Designing a minibinder against a Bacteroides discoidin domain-containing protein

The binder covers a patch of short helices, loops and a neighbouring strand on a discoidin domain-containing protein from Bacteroides thetaiotaomicron. This surface mixes aromatic and aliphatic side chains with charged ones and exposed backbone. All structures and all effects on binding here come from computation, and none is measured.

Target sequence: MKHSPPGNYLLPVSLGGLSGQGDASINIDKETVANYFVIKQGGPINRDHWTVTANTEEKTGEVSAAYPHNGQTISLIDGEINTFWHSKWQGGEVAPPYEIILDMGKENSVSQLGLIARQNALTSMNLEIYAGDDGETWNLIGKYFFDGSIKTEQMVPVKACDARWIRIYIPTLGSGSSVGHLAEIYVYGTDK

Starting binder sequence: QLFYNKGGLFTEEEVRQNLTRVLKAAGVTDVKRIKDLVDRFVKKVKEDKGKDDFYDILQKVLNE

Predicted complex (target, then binder):
């Protein structure tokens, strides 16, 4: 049984440029190519019974008449691409690490996540994806660099597993960012 | 136009976006360099007509 998760992510500072070096010095392995050329498998798991929480959220600062829950964590599963979870910023921006915990209400087979960026911002995030059965203990199932400039769904491969709970841990942000946000979470696999 | 990799189909736009992410993950940050590599990759994928997987094609581009 393999416990190594798929994927990698770009740390904001430590992966600096390769300027002044030829293209042959760029080191890319097969796993990295596979992690970013993910073949979508089936459709998303039904979200009707999900609950979602985060260790920080902007409860009121993003709210509008059109989107009265905007900024709040529930935006991640509301089916509206124009709403987003946002880390708290009123009274002082809350720095990473961020943690989003998703309870799917029952065990499902899980093989991919689908994530959609906030549509009007560019924050990239280094992600660690965990699975669990009890909301308290966690197995790492994937790492991924989430590019906030891409506005379509980004497929995030994970180690296939059965899980009820998904933890999205965001230890670091892309260079120049101080807040976190995300529009939608989908989980792909098989309803059990 | 669709491009094949390991039984999956990708649009040219998906290929460009996804290879950009691969290059950024490998530490390439210069926008012009990324564009040049992506353009060369897409051209070579079109010429390959599904013979090699994207990893093999990328290695060829990097070793030009």
């Amino acid at each position: 049984m393999k416990h190594s998760p798929p994927g990698n992510y770009l740390l904001p500072v430590s992966l600096g440029g390769l300027s002044g070096q030829g293209d042959a010095s760029i080191n890319i392995d097969k796993e990295t190519v596979a992690n970013y050329f993910v073949i979508k498998q089936g459709g998303p798991i039904n979200r009707d019974h999900w609950t979602v929480t985060a260790n920080t959220e902007e409860k009121t600062g993003e709210v509008s008449a059109a989107y009265p829950h905007n900024g709040q964590t529930i935006s991640l599963i509301d089916g509206e691409i124009n709403t987003f979870w946002h880390s708290k910023w009123q009274g002082g921006e809350v720095a990473p690490p961020y943690e989003i915990i998703l309870d799917m209400g029952k065990e499902n087979s899980v093989s991919q996540l689908g994530l959609i960026a906030r549509q009007n911002a560019l924050t990239s995030m280094n992600l660690e994806i965990y699975a669990g059965d009890d909301g308290e203990t966690w197995n790492l199932i994937g790492k991924y660099f989430f590019d906030g400039s891409i506005k379509t769904e980004q497929m995030v491969p994970v180690k296939a597993c059965d899980a009820r709970w998904i933890r999205i841990y965001i230890p670091t942000l892309g260079s120049g960012s101080s807040v976190g946000h995300l529009a939608e979470i989908y989980v792909y696999g098989t309803d059990k | 136009q669709l491009f094949y990799n390991k039984g999956g189909l990708f649009t040219e736009e998906e290929v460009r976006q996804n290879l950009t992410r691969v290059l950024k993950a490998a530490g390439v940050t210069d926008v012009k360099r990324i564009k040049d590599l992506v353009d060369r990759f897409v051209k070579k994928v079109k010429e390959d007509k599904g013979k090699d997987d994207f990893y093999d094609i990328l290695q060829k581009v990097l070793n030009e």

Every edit is to the binder and is made on the working design, the best one so far.

Design 1. Q: R21, in the binder's first helix, touches target Y36, D147, I150 and Q154 and hydrogen-bonds to Y144. In what direction, if any, would R21Q move predicted binding? A: Upward, and the edit is kept. Glutamine stays against target Y36 and I150 and hydrogen-bonds to both Y144 and Q154. A shorter, neutral amide may fit this partly aromatic spot more easily.

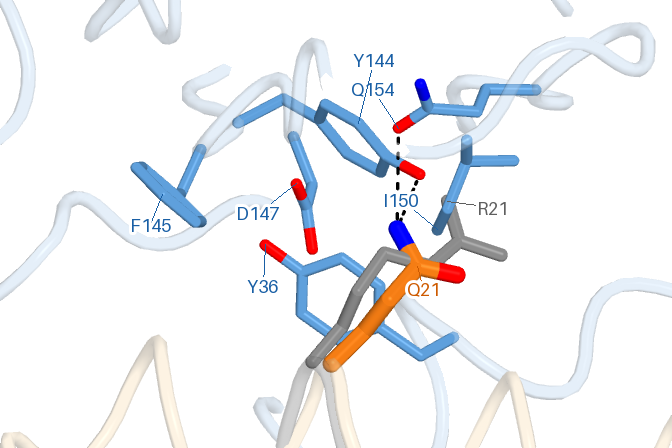
R21Q among target Y36, Y144, I150 and Q154, with the old side chain gray, the new one orange and target residues blue. In every panel, a dashed line is a polar contact in that particular model; the text counts only contacts that most of the models share.

Design 2. Q: N18, in the first helix, rests against target Y36 and F37 and hydrogen-bonds to the Y36 backbone. How does N18F fare against the working design? A: It is predicted to fare far worse, and no reliable bound arrangement emerges. Phenylalanine cannot make that hydrogen bond, and its ring may be too large.

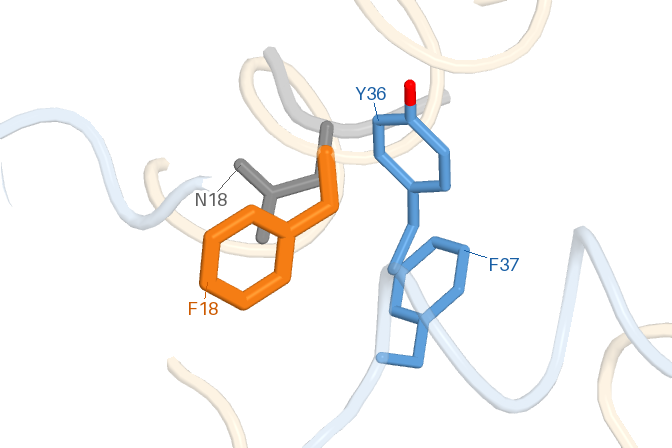
N18F beside target Y36 and F37.

Design 3. Q: First-helix K24 forms a salt bridge with target D147. Third-helix L62 touches target D23 and I26 and shares a backbone hydrogen bond with target A24. Does K24Y/L62Y tend to improve or spoil predicted binding? A: It tends to spoil it. The binder shifts, with Y24 meeting target L15, L18 and K143 to F145, while Y62 finds no lasting partner. The loss of either original anchor could be responsible.

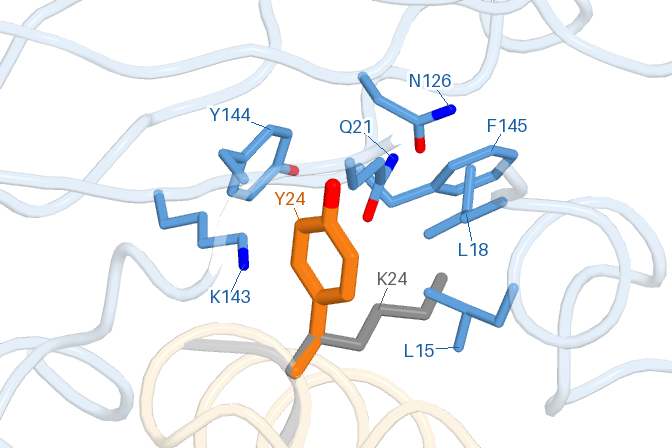
K24Y near target L15, L18, K143, Y144 and F145, with the old binder laid onto the new pose.

Design 4. Q: A25, in the first helix, lies against target Y36. Rate A25K: helps, hurts, or neutral? A: It hurts predicted binding badly, leaving no dependable docking. Lysine probably brings a charge into a place where burying one is costly.

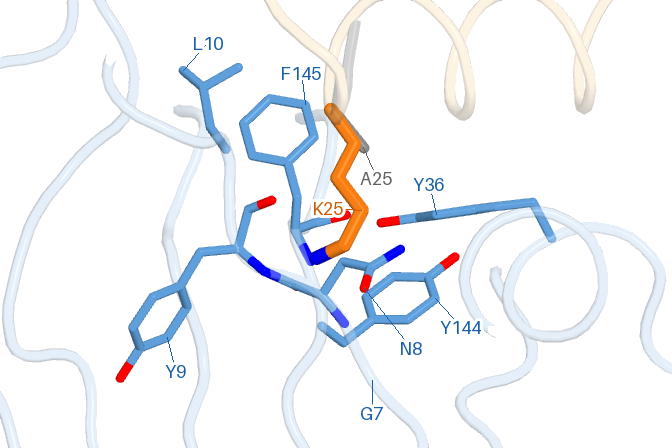
A25K near target Y36, Y144 and F145, with the variant laid onto the earlier pose.

Design 5. Q: A25I replaces the same alanine beside target Y36. Should it be considered a downgrade? A: No, it is a large predicted upgrade and joins the working design. Isoleucine reaches target T32, Y36, K143 and Y144. Binder Q21 also rearranges, giving up target I150 and its hydrogen bond to Y144 for one to the F145 backbone. Given the lysine result, position 25 seems to offer room for a nonpolar group.

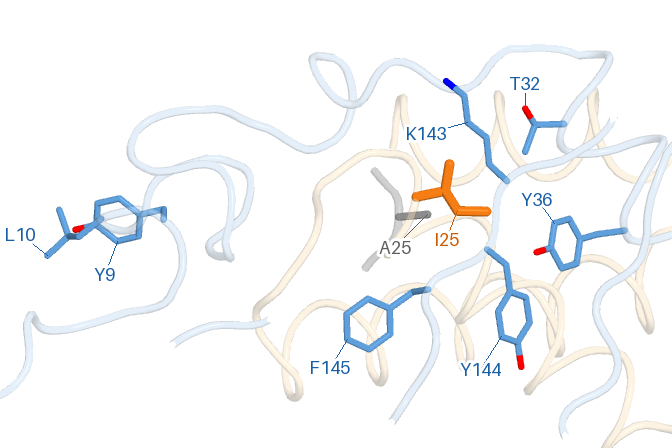
A25I among target T32, Y36, K143 and Y144.

Design 6. Q: Binder K24 now lies along target F145. Which way, if any, would K24Y alone move predicted binding? A: Sharply downward. Tyrosine still touches F145, but binder I25 loses target Y144 and binder F10 loses target I39, although contacts appear elsewhere. The rigid ring may disturb the helix's seating in a way that flexible lysine does not.

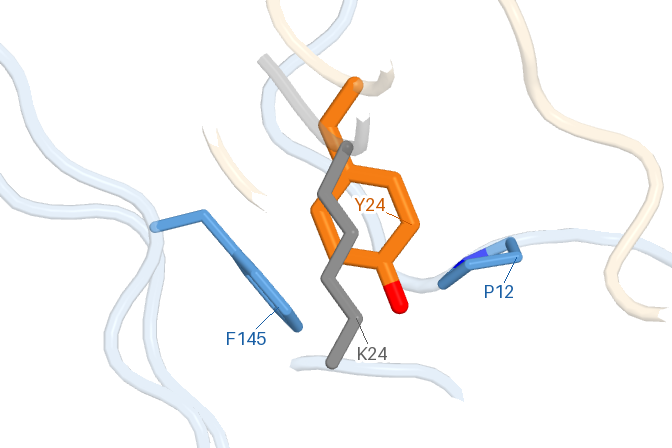
K24Y beside target P12 and F145.

Design 7. Q: Binder N18 still touches target Y36 and F37 and bonds to the Y36 backbone. How does N18I fare? A: Far worse, by prediction. Isoleucine keeps both aromatic neighbours but loses the hydrogen bond, and the binder shifts, shedding contacts with target K143 to F145. Since this smaller nonpolar residue suffers as phenylalanine does, the hydrogen bond probably helps position the helix.

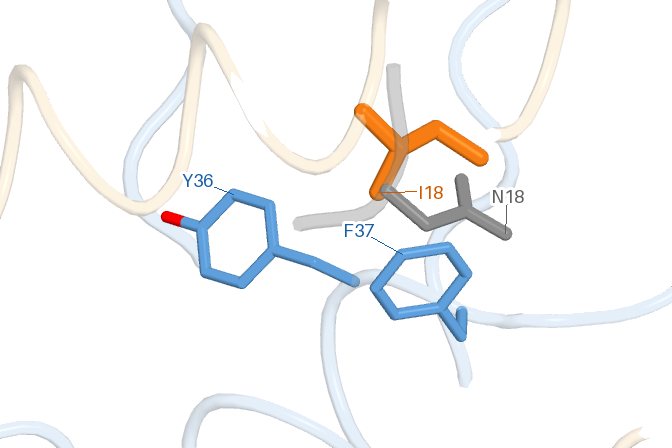
N18I beside target Y36 and F37.

Design 8. Q: A26, in the first helix, only grazes target I26, N27 and I28. Is A26F expected to improve or spoil binding? A: To spoil it. The ring reaches target I28, D29 and T32, but binder V22 loses its hold on I28. The added bulk may displace a useful neighbour.

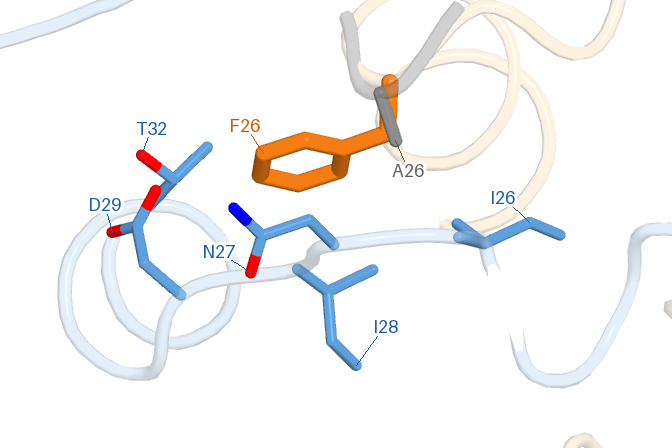
A26F near target I28, D29 and T32.

Design 9. Q: G7, in a binder loop, makes a backbone-to-backbone hydrogen bond with target I39. Does G7W help, hurt, or do neither? A: It is predicted to hurt greatly. The hydrogen bond disappears and tryptophan makes no consistent target contact. Glycine can adopt backbone angles that other residues resist, and this loop may need them.

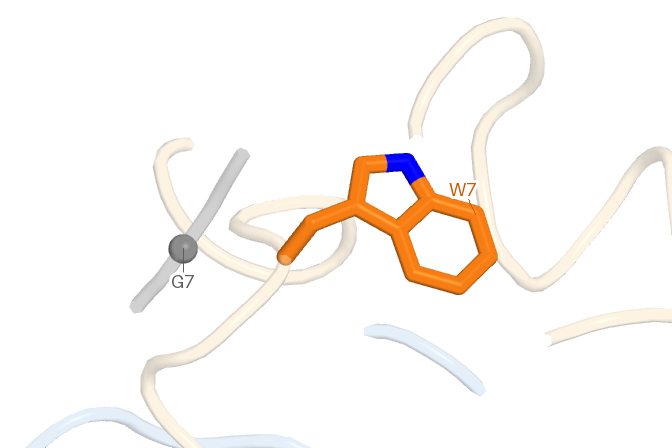
G7W with the old binder laid onto the new pose and no target residue close enough to draw.

Design 10. Q: Binder N18 holds target Y36 and F37, while binder L62 meets target D23, A24 and I26. Is N18W/L62F a downgrade? A: Yes, a large predicted one, with no trustworthy placement of the binder. Losing asparagine's hydrogen bond would fit the earlier results at position 18, but the two edits' effects cannot be separated.

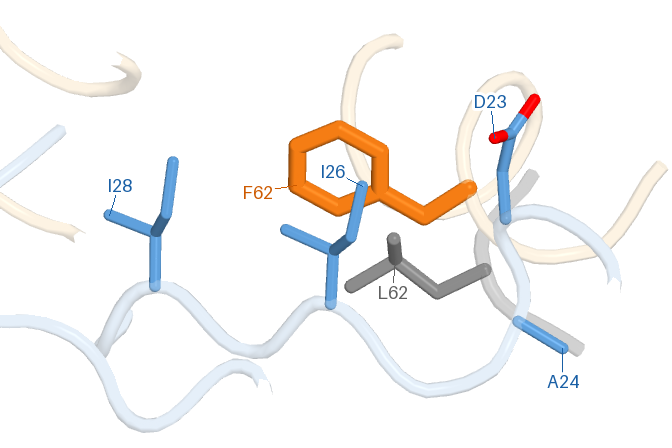
L62F near target D23, A24, I26 and I28.

Design 11. Q: Binder Q21 touches target Y36, Y144 and F145 and hydrogen-bonds to the F145 backbone. In what direction would Q21M move predicted binding? A: Steeply downward. Methionine touches target Y36, F145, D147 and I150 but makes no hydrogen bond, and binder I25 loses target K143. Binder K24 regains its salt bridge to target D147, which does not compensate. Nonpolar contact apparently cannot replace the amide's bond.

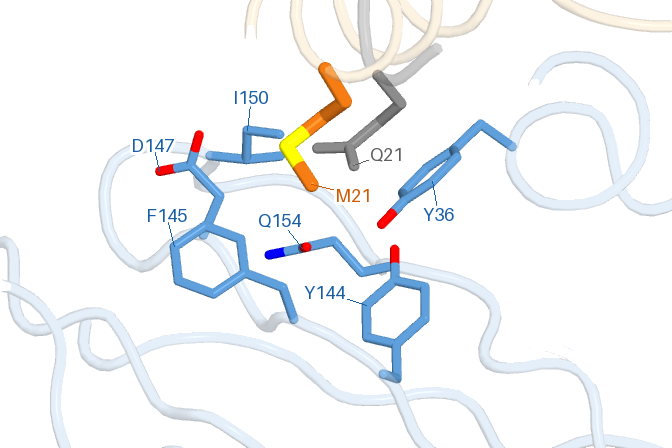
Q21M among target Y36, F145, D147 and I150.

Design 12. Q: F10, on the binder's second strand, covers target F37, V38 and I39. How does F10G compare with the working design? A: It is predicted to fare much worse, with no convincing complex. Removing the ring probably uncovers this hydrophobic loop, and glycine may also loosen the binder's strand.

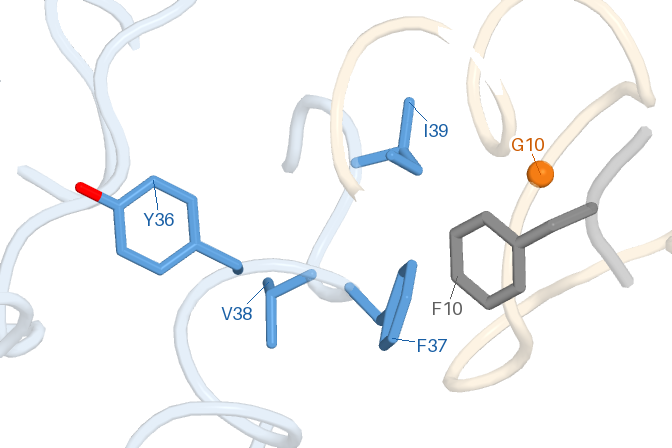
F10G beside target F37, V38 and I39.

Design 13. Q: Binder Q21 sits among target Y36, Y144 and F145, bonded to the F145 backbone. Does Q21E tend to improve or spoil predicted binding? A: It spoils it severely, and no bound position is well supported. Glutamate has almost the same shape, but its charged side chain cannot donate a hydrogen bond and may be repelled by target D147. Together with methionine, this suggests a need for a donor.

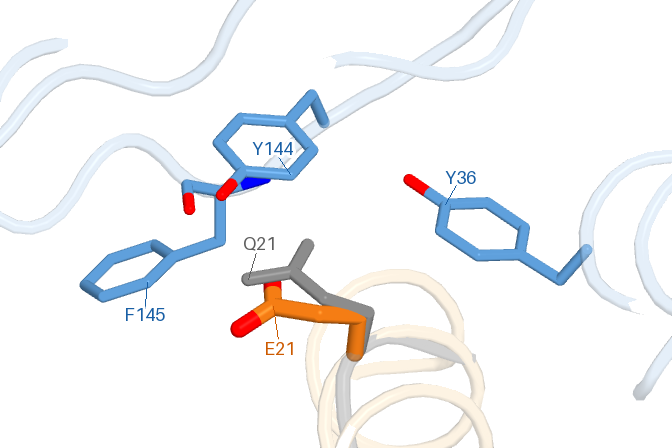
Q21E near target Y36, Y144 and F145, with the variant laid onto the earlier pose.

Design 14. Q: In the first helix, L19 just brushes target F37, and V22 touches target I28, V33 and Y36. Rate L19M/V22I: helps, hurts, or neutral? A: It helps predicted binding, and both edits are carried forward. M19 settles against target F37, I22 adds F37 to valine's partners, and binder A26 now meets target I28. The pair likely fills the hydrophobic centre more snugly, though neither edit can be credited alone.

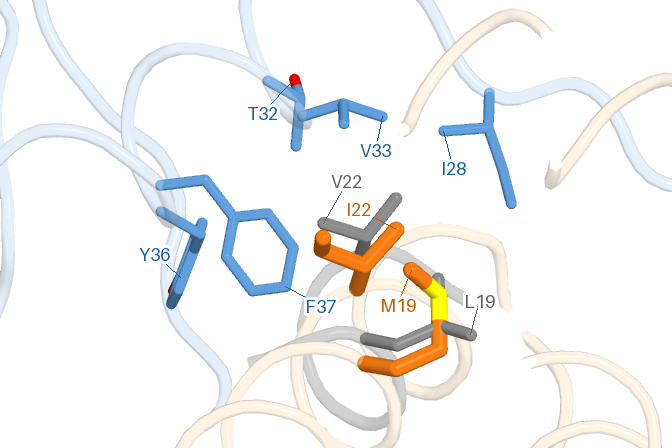
L19M/V22I around target I28, V33, Y36 and F37.

Design 15. Q: In the second helix, V31 has no regular target partner and L37 touches target D23. Is V31T/L37I a downgrade? A: No, it is essentially a lateral move in predicted binding, and the working design stays as it is. T31 remains free of steady contacts and I37 still touches target D23, so these similarly sized replacements seem to change little.

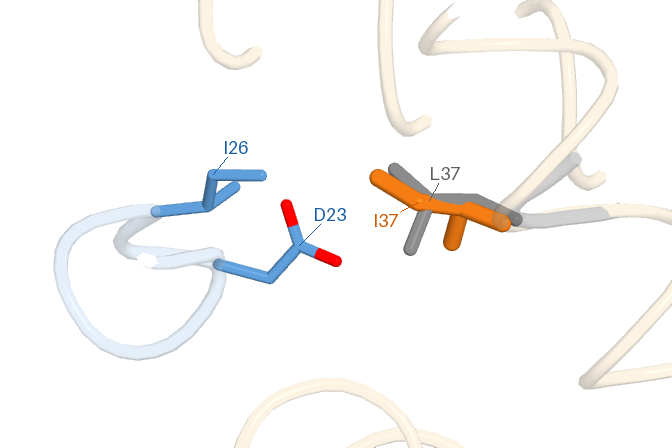
L37I beside target D23 and I26.

Design 16. Q: Y55, in the third helix, lies across target D29, K30 and V33. In what direction, if any, would Y55Q move predicted binding? A: Downward. Glutamine keeps target K30 and V33 but loses D29, and binder A26 slips off target I28. The broad ring probably covers this edge better than a slender amide.

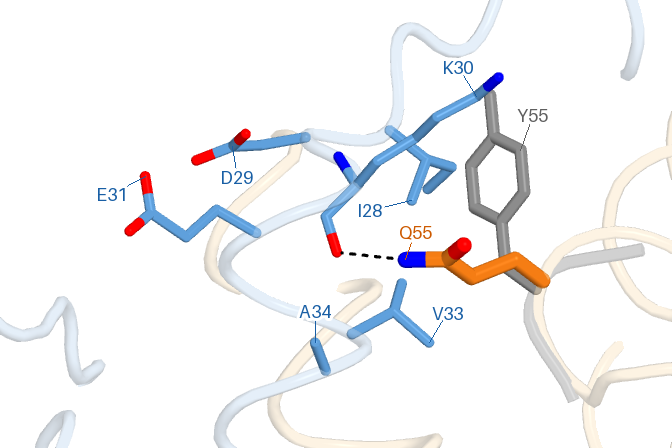
Y55Q near target I28, D29, K30 and V33.

The best overall is design 14, which carries L19M/R21Q/V22I/A25I. It has a confidently modelled interface and is predicted to bind far better than the start.

Final binder sequence: QLFYNKGGLFTEEEVRQNMTQILKIAGVTDVKRIKDLVDRFVKKVKEDKGKDDFYDILQKVLNE

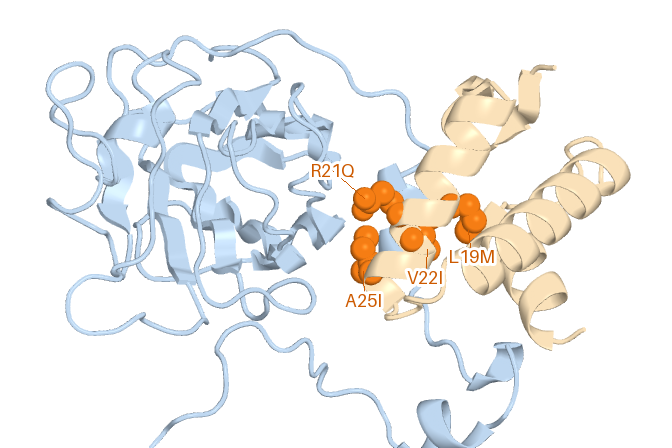
The whole final complex, with the target pale blue, the binder pale orange and side chains that differ from the start as orange spheres.

For this target, the predictions favor close nonpolar packing around its I28, V33, Y36 and F37. On the binder, that means isoleucine at 25, the M19/I22 pair, and aromatic rings at 10 and 55. They also favor hydrogen bonds to the target's backbone: binder N18 to Y36, binder Q21 to F145, and the binder's G7 loop to I39. Binder R33 and R40 form salt bridges with target D23, and binder L62 bonds to target A24, though none of these three is edited alone.

The predictions weigh against replacing the amides at binder 18 and 21 with nonpolar groups, placing glutamate at 21 or lysine at 25, and putting large rings at 7, 24 or 26. Extra bulk appears useful only where it fills space without unseating the contacts around it.